# Fitting an antibody to an acidic helix and its neighboring strands

How does a binder cover a surface crowded with carboxylates? This site, on a putative proteic killer suppression protein from Microbacterium, combines an acidic helix with loops and strands of mixed charge. Burying charged groups costs them their water, so an antibody Fv must balance polar partners against close packing.

Target sequence: MQLQFGDEELEHLAYETVSGADGWPAPLLRRYRRVLQMISAATSPADLEALLSLRVLSAPSGVASGATLRIDDEHRLRVSYPRVNSGAVAVIEAVEQD

Starting Fv: VH: QVQLVQSGAEVKKPGSSVKVSCKASGGIFRRYNASWVRQAPGQGLEWMGWISLRRGITNYAQKFQGRVIITADESSNTAYMELNSLKSEDTAVYYCAKINGIFDSSTENLNNLVFEIWGQGTMVTVSS VL: DIVLTQTPLSLPVSLGDQASISCRSSQSLLDSNGITSLHWYLQKPGQSPKLLIYKLSNRESGVPDRFSGSGSGTDFTLKISRVEAEDLGVYFCSQGFSGESITFGAGTKLELK

Modelled complex:
């Protein structure tokens, strides 16, 4: 799926070099980037939900849907899936602590 | 979990200025995009402006253009809103909020904006 | 600026009722990426606003599933399947389509009959 970032700081953490003082602990950053790679490689939300390493908590209502994905034991990723005419888009919305 | 803590209530005279602070604490983010929204007593919500330090972008609502200055200090995770030339109609609760948006390189702006987390509010009273 | 018109302005309910709040936009909030930048906030008495629903229909973390958002590019609805006492307060719709102008509806006060 094509990635969009609902919070530009999440885009910075995805692609750019960040110092330890200004960024996340290295293990969290590696897990975050790996989860993004899995989302990017998936062709649809359904394909992503089939992966056993991700916990998907989705409660779609109305027109749009989203999911919560496990990053590590203490962190989760919120993603939304807007409807598009062609291709699939995943919007990276937030990283939350349990 | 990120929390936004604002400076205390202020009483001001007409023609003066006020500067409200908003400090982010907790959570795993070092910096955030900040927005300011006010609410006059018994009224609705009114957007004032937002800042992104990472992008070097500041946007102000047209109504406040020339009177509001929004700044941020990355080292202290603190955003500021200064409102100048105060009038009695500026009496309101001033909220800071963490604003999330998608960067659009064609306009060099943030779009699709949402207020994820709100501060507790700061009452500013302007009276003679 | 994009005008958001909320109806009703006051919604008296009994606990356990279904509630429905409308928000209409003066122009489409749907962008070319399929993102609808229409959000719902609840302001409980004496509190700051809190995000309930973002980008049309996505529930914020910790928001009960009795809340749902739906709509088109200009006509939006927030539904509460069974109103509880903690749901009372003022509901605002908001749009953030462009970063140059963010606007709010006038609010809908959900209150006991």
């Amino acid at each position: 799926m094509q990635l969009q970032f609902g919070d530009e700081e999440l885009e910075h953490l995805a692609y750019e070099t960040v110092s330890g003082a200004d960024g996340w602990p290295a293990p969290l950053l590696r897990r975050y980037r790996r989860v993004l790679q899995m989302i990017s490689a998936a062709t649809s939300p359904a394909d992503l939900e089939a992966l056993l390493s991700l916990r998907v908590l989705s409660a779609p209502s109305g027109v749009a849907s989203g999911a919560t994905l496990r990053i590590d034991d203490e962190h989760r990723l919120r993603v939304s899936y807007p409807r598009v005419n062609s291709g699939a888009v995943a919007v990276i919305e937030a990283v939350e602590q349990d | 979990q990120v929390q936004l803590v604002q400076s205390g209530a202020e009483v001001k005279k007409p023609g003066s200025s006020v500067k409200v602070s908003c400090k982010a604490s907790g959570g795993i983010f070092r910096r955030y995009n900040a927005s300011w929204v006010r609410q006059a007593p018994g009224q609705g919500l009114e957007w004032m402006g937002w800042i992104s330090l990472r992008r070097g972008i500041t946007n102000y609502a047209q109504k406040f253009q020339g009177r509001v200055i929004i700044t941020a200090d990355e080292s202290s995770n603190t955003a500021y809103m200064e409102l100048n030339s105060l009038k009695s109609e500026d009496t309101a609760v001033y909220y800071c909020a963490k604003i999330n948006g998608i960067f659009d390189s064609s306009t060099e702006n943030l779009n699709n904006l949402v207020f994820e987390i709100w501060g507790q509010g700061t009452m500013v009273t302007v009276s003679s | 600026d994009i005008v958001l018109t909320q109806t009703p302005l006051s919604l008296p309910v009994s606990l356990g009722d279904q509630a429905s709040i409308s928000c209409r936009s003066s122009q489409s909030l749907l962008d070319s990426n399929g993102i609808t930048s229409l959000h719902w906030y609840l302001q409980k008495p004496g509190q700051s606003p809190k995000l309930l629903i973002y980008k049309l229909s996505n529930r914020e973390s910790g928001v009960p599933d009795r809340f749902s958002g739906s709509g088109s590019g200009t006509d939006f609805t927030l539904k509460i399947s069974r109103v509880e006492a903690e749901d009372l307060g003022v509901y605002f719709c908001s749009q953030g389509f462009s970063g140059e102008s963010i606007t709010f509806g006038a609010g809908t006060k959900l209150e006991l009959k």

The structures and outcomes here come from a computer model's picture of the interface, not from experiments. Numbering is sequential along each chain, rather than by an antibody scheme. Binder residues are marked VH or VL, and unmarked residues belong to the target. Each variant is built on the running best and compared with it, beginning with the starting Fv.

## The strand face and the helix edge

What follows from VL Tyr54 to His? This framework tyrosine hydrogen-bonds to Arg78 and packs against Glu93.

Prediction: Predicted affinity is essentially unchanged, and the edit is left behind. Histidine keeps both contacts, suggesting that a smaller polar ring can do the same job.

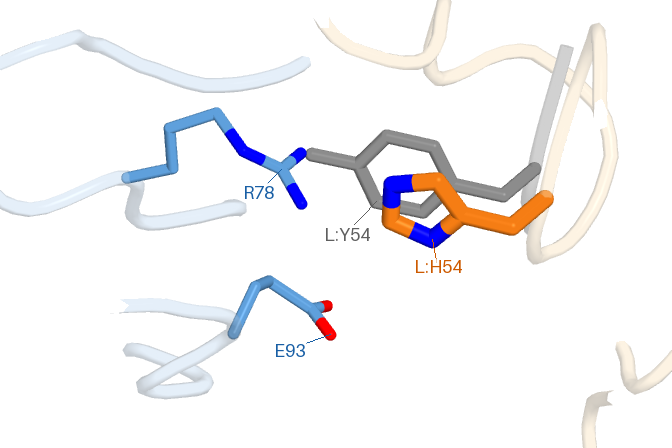
VL Tyr54 to His beside Arg78 and Glu93, with the old side chain gray, the new one orange and target residues blue. The close-ups each come from a single predicted structure, whose polar contacts are dashed; some don't hold up in repeat predictions, and the text doesn't count them.

How does VH Arg31 to Trp fare? The arginine, in CDR-H1, lies against Glu9 and forms a salt bridge with it.

Prediction: Predicted binding is much weaker, and the model cannot place the variant reliably. The bulky indole may fit poorly beside the helix, but there are no trustworthy contacts to confirm this.

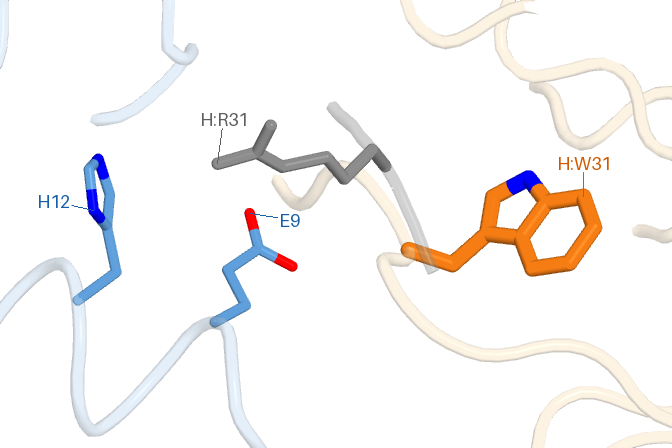
VH Arg31 to Trp, with Glu9 and His12.

## The loops around Gly6 and Val84

What about VH Gly101 to Ser with VL Asn58 to Lys? The CDR-H3 glycine makes a backbone hydrogen bond with Gly6, while the CDR-L2 asparagine grazes Ser65, Gly66 and Ser80.

Prediction: Predicted affinity stays level, so neither edit is kept. The pose shifts: VH Ser101 hydrogen-bonds with Asp7 and Glu8, and VL Lys58 pairs with Glu93. VH Ile28 loses its hydrogen bond to Trp24 and some packing, which may cancel those gains.

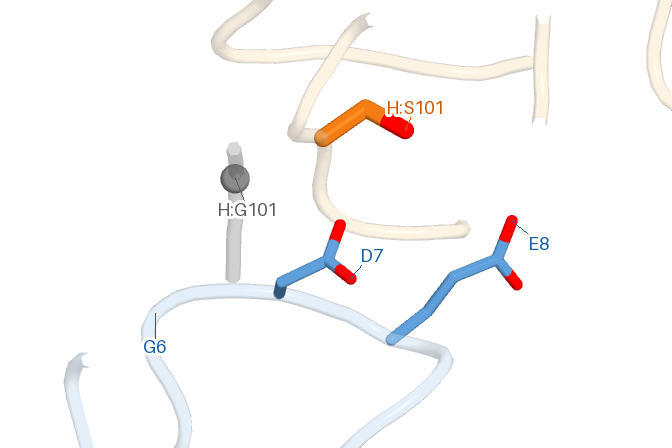
VH Gly101 to Ser, with Gly6, Asp7 and Glu8.

What happens with VH Gly101 to Ile, VH Ile102 to Lys and VL Lys55 to Ile? Both VH residues contact Gly6, and the CDR-L2 lysine forms a salt bridge with Glu93.

Prediction: Predicted affinity is far lower, with no dependable pose. Crowding against the target's backbone or losing the charge pair could be responsible; the edits cannot be separated.

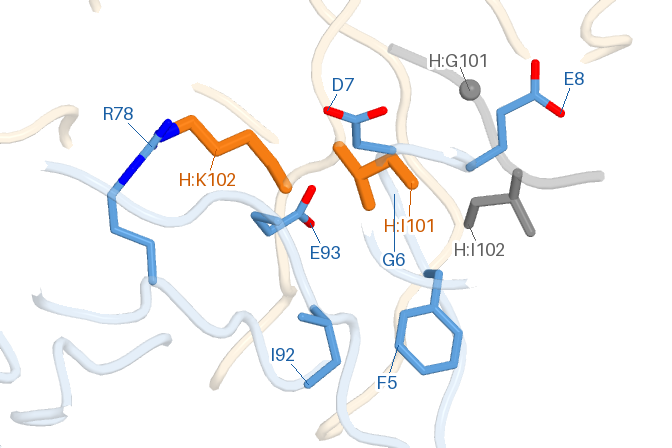
VH Gly101 to Ile and VH Ile102 to Lys, laid onto the earlier pose, with Gly6, Asp7, Glu8, Arg78 and Glu93.

Where does VL Asn33 to Arg lead? This CDR-L1 residue only brushes the target, around Gln4, Pro82 and Val84.

Prediction: Predicted binding is about the same, and the running best stands. Arginine also just skims Gln4 and Val84, apparently finding no partner for its charge.

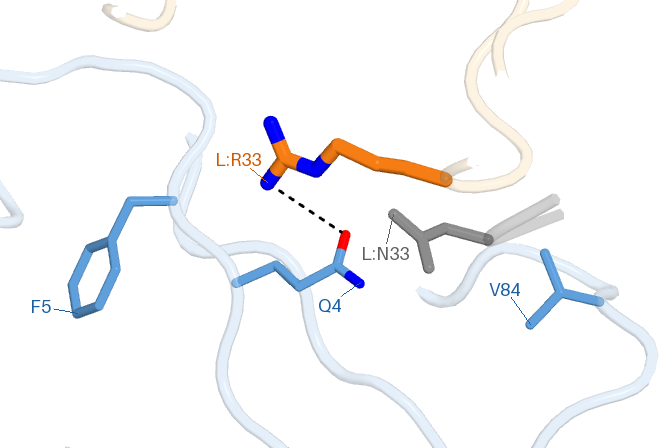
VL Asn33 to Arg, with Gln4, Phe5 and Val84.

## The acidic helix

What does VH Arg54 to Ile do? This CDR-H2 arginine forms salt bridges with Glu8 and Glu16, hydrogen-bonds to the Glu8 backbone and rests on His12.

Prediction: Predicted affinity hardly moves, and the arginine stays. Isoleucine packs against Glu8 and Glu9. Nonpolar contact with their carbon stems may compensate for the lost salt bridges, which are often worth little near solvent.

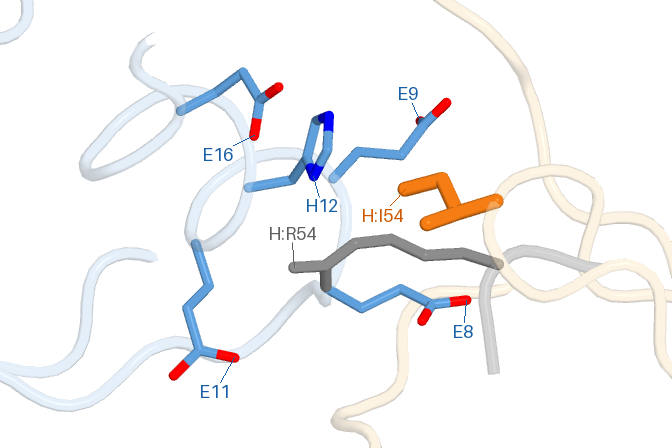
VH Arg54 to Ile, with Glu8, Glu9, His12 and Glu16.

How do VH Arg54 to Asn, VH Lys98 to Tyr and VL Tyr54 to Ala fare together? The arginine engages the helix, the CDR-H3 lysine pairs with Asp7, and the tyrosine contacts Arg78 and Glu93.

Prediction: Predicted binding is far weaker, and no reliable pose emerges. Disturbing several anchors at once probably costs too much, though each edit's share is unknown.

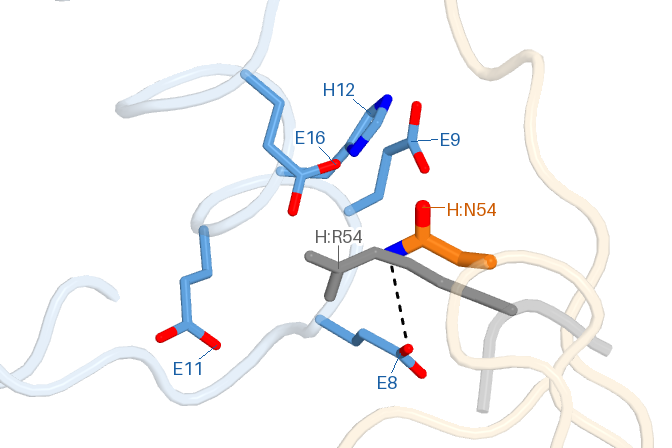
VH Arg54 to Asn, with Glu8, Glu9, His12 and Glu16.

What comes of VH Phe29 to Leu? The CDR-H1 ring packs against Glu9, Leu10, Leu13 and Trp24.

Prediction: Predicted affinity is higher, and this variant becomes the running best. Leucine retains only the contacts with Glu9 and Trp24, so added packing does not explain the gain. A smaller hydrophobic side chain may seat more comfortably.

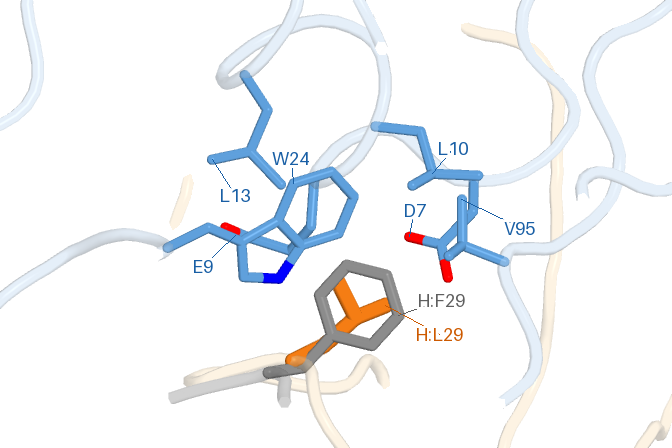
VH Phe29 to Leu, with Glu9, Leu10, Leu13 and Trp24.

What about VH Arg54 to Tyr, VH Gly101 to Tyr and VL Ile35 to Asp? The arginine now pairs with Glu9 and Glu16 and touches Glu8 and His12. The glycine bonds to Gly6, and the CDR-L1 isoleucine packs against Pro82 and Val91.

Prediction: Predicted affinity is much lower. Both new tyrosines contact Glu8, and the backbone bond to Gly6 survives. However, VH Tyr54 misses Glu9 and His12, and VL Asp35 loses Val91. Poorer helix coverage and a charge on a nonpolar patch are both plausible causes.

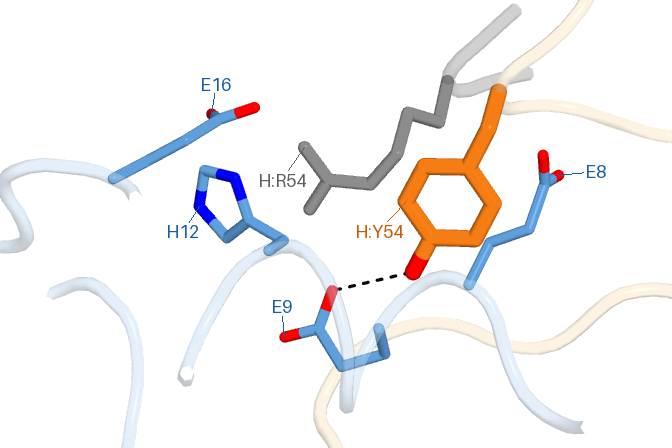
VH Arg54 to Tyr, with Glu8, Glu9, His12 and Glu16.

What results from VH Arg54 to Asn, VH Arg55 to Lys and VL Gly34 to His? The first arginine spans the helix, the second pairs with Glu8 and Glu11, and the CDR-L1 glycine lies loosely by Pro82 and Arg83.

Prediction: Predicted binding is weaker. Both new VH residues rest on Glu8 without salt bridges, while VL His34 packs against Arg83. The diminished grip on the helix probably outweighs that new contact.

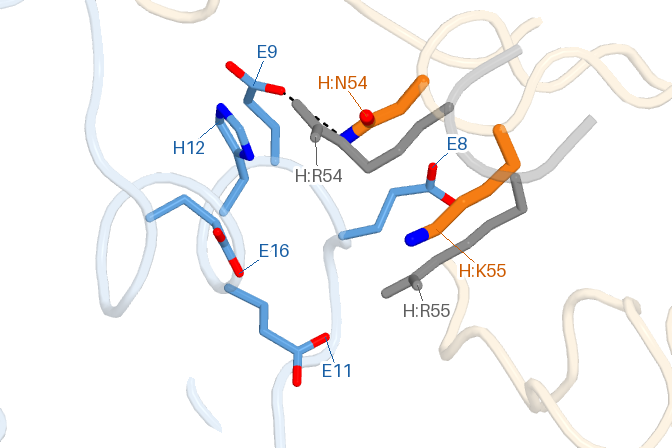
VH Arg54 to Asn and VH Arg55 to Lys, with Glu8, Glu9, Glu11, His12 and Glu16.

How does VH Arg31 to Tyr with VH Asn111 to Leu compare? The arginine pairs with Glu9; the CDR-H3 asparagine has no persistent target contact.

Prediction: Predicted binding is stronger, and both edits join the running best. Tyrosine packs against Glu9, and VH Arg54 gains a salt bridge with Asp22, while the leucine makes no steady contact. Neither edit is isolated, but this ring is tolerated, suggesting that tryptophan's problem was size or shape rather than lost charge.

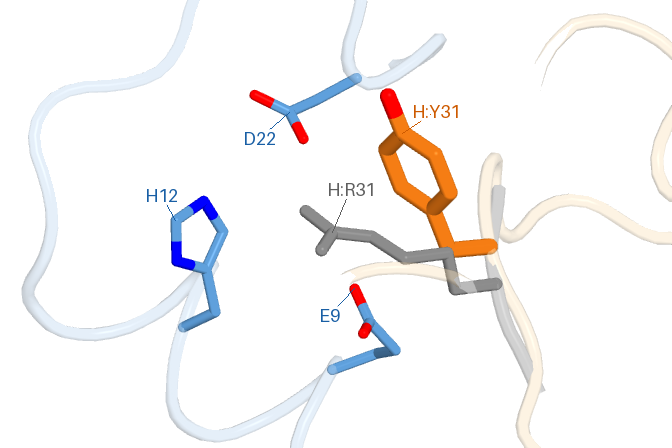
VH Arg31 to Tyr, with Glu9, His12 and Asp22.

What is the effect of VH Arg54 to Lys with VL Tyr54 to Thr? The arginine contacts Glu9, His12 and Asp22, and the tyrosine lies against Glu93.

Prediction: Predicted affinity is far lower. Lysine keeps only a hydrogen bond to His12, and threonine makes no lasting contact. Preserving the charge does not preserve the salt bridges, and either edit could contribute to the drop.

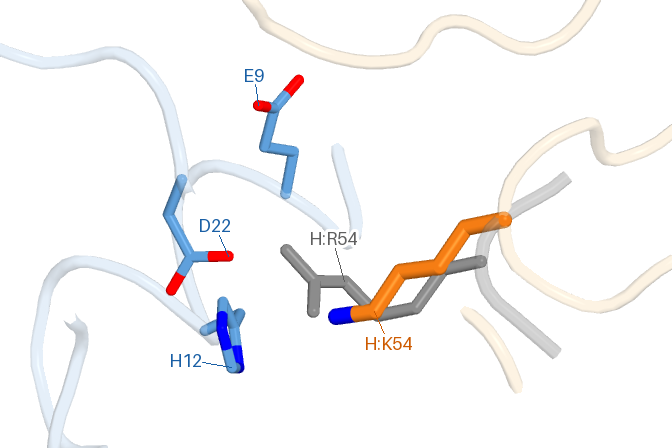
VH Arg54 to Lys, with Glu9, His12 and Asp22.

## Across the site, from Glu8 to Glu96

What follows from VH Ser52 to Leu, VH Val114 to Thr and VH Glu116 to Tyr? The CDR-H2 serine hydrogen-bonds to Glu8; the other two, in CDR-H3, have no steady target contact.

Prediction: Predicted binding is weaker. Leucine trades the hydrogen bond for packing on Glu8, and neither threonine nor tyrosine engages the target. These contacts do not reveal which edit is responsible.

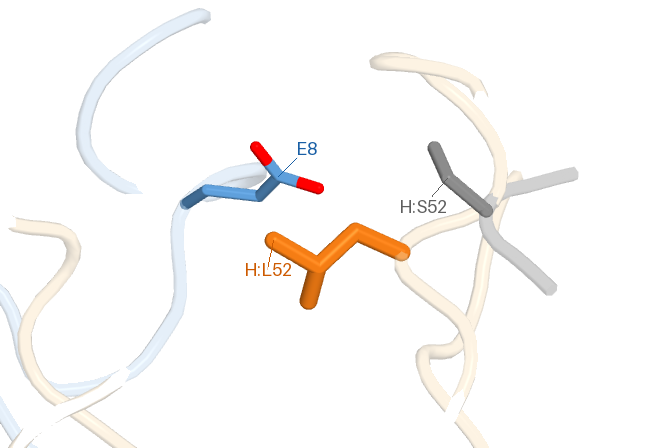
VH Ser52 to Leu, with Glu8.

And VH Ser52 to Leu with VH Gly56 to Arg and VH Glu116 to Trp? Again, only the serine has a steady contact, its bond to Glu8.

Prediction: Predicted affinity is higher, and all three edits enter the running best. Tryptophan packs against Glu93 and Ala94, leucine grazes Glu8, and the new CDR-H2 arginine has no steady partner. The indole may bridge a gap that tyrosine could not, though added positive charge near an acidic surface could also help.

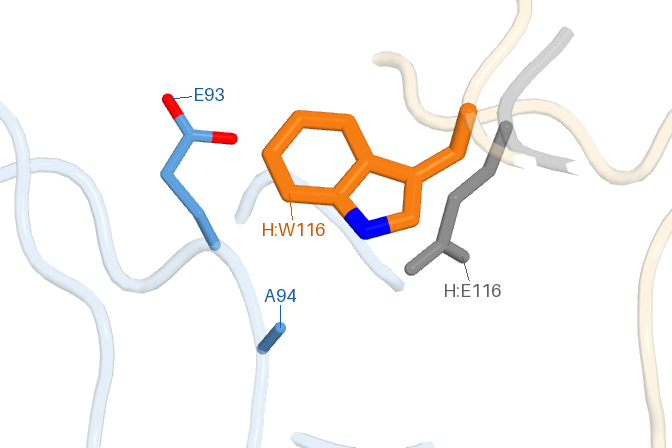
VH Glu116 to Trp, with Glu93 and Ala94.

What does VH Arg54 to Asn do alone? The arginine now pairs with Glu9 and packs against His12.

Prediction: Predicted binding is much weaker. Asparagine only skims Glu8. Since isoleucine was tolerated in the starting Fv, the likely loss is coverage of the helix around Glu9, rather than charge alone.

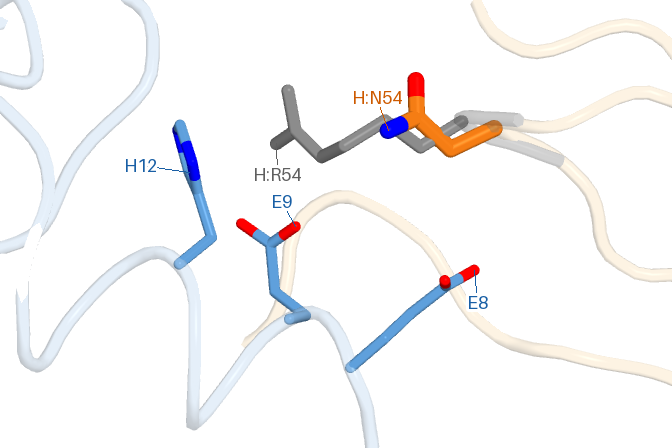
VH Arg54 to Asn, with Glu8, Glu9 and His12.

What happens with VL Ser61 to Asp? This CDR-L2 serine hydrogen-bonds to Arg78 and Glu96.

Prediction: Predicted affinity is similar, and the serine stays. Aspartate gains a salt bridge with Arg76 but sits near Glu96, so attraction and repulsion may cancel.

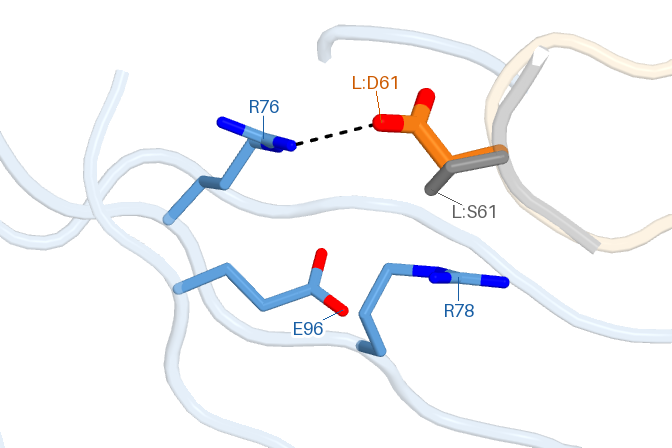
VL Ser61 to Asp, with Arg76, Arg78 and Glu96.

## What this target wants from a binder

The overall best carries six edits, all in VH: Phe29 to Leu, Arg31 to Tyr, Ser52 to Leu, Gly56 to Arg, Asn111 to Leu and Glu116 to Trp. Its predicted binding is much stronger than the starting Fv's, and its interface is modelled with confidence.

Final Fv: VH: QVQLVQSGAEVKKPGSSVKVSCKASGGILRYYNASWVRQAPGQGLEWMGWILLRRRITNYAQKFQGRVIITADESSNTAYMELNSLKSEDTAVYYCAKINGIFDSSTENLLNLVFWIWGQGTMVTVSS VL: DIVLTQTPLSLPVSLGDQASISCRSSQSLLDSNGITSLHWYLQKPGQSPKLLIYKLSNRESGVPDRFSGSGSGTDFTLKISRVEAEDLGVYFCSQGFSGESITFGAGTKLELK

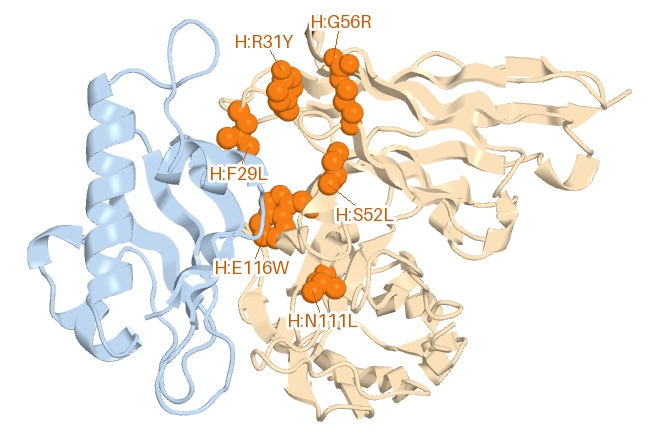
The final complex, with the target pale blue, the binder pale orange and side chains that differ from the start as orange spheres.

Along the helix, the predictions favor covering Glu9 with VH Leu29, VH Tyr31 and VH Arg54. Leucine is the only gain traced to a single edit. VH Arg30, VH Arg55 and VH Lys98 supply positive partners for Asp22, Glu8 and Asp7, while VH Ile28 packs against Trp24, Val95 and Gln97.

Elsewhere, they favor a small residue at VH position 101 beside Gly6, a polar ring at VL position 54 by Arg78, and a positive VL Lys55 facing Glu93. A broad aromatic such as VH Trp116 appears to suit Glu93 and Ala94, although it was never tested alone.

The predictions argue against tryptophan at VH position 31 and asparagine at VH position 54. Bulky residues at VH position 101 and small ones at VL position 54 also look risky, though they appear only in combinations. A new salt bridge is no guarantee of higher predicted affinity on this surface, where fit seems to matter as much as charge.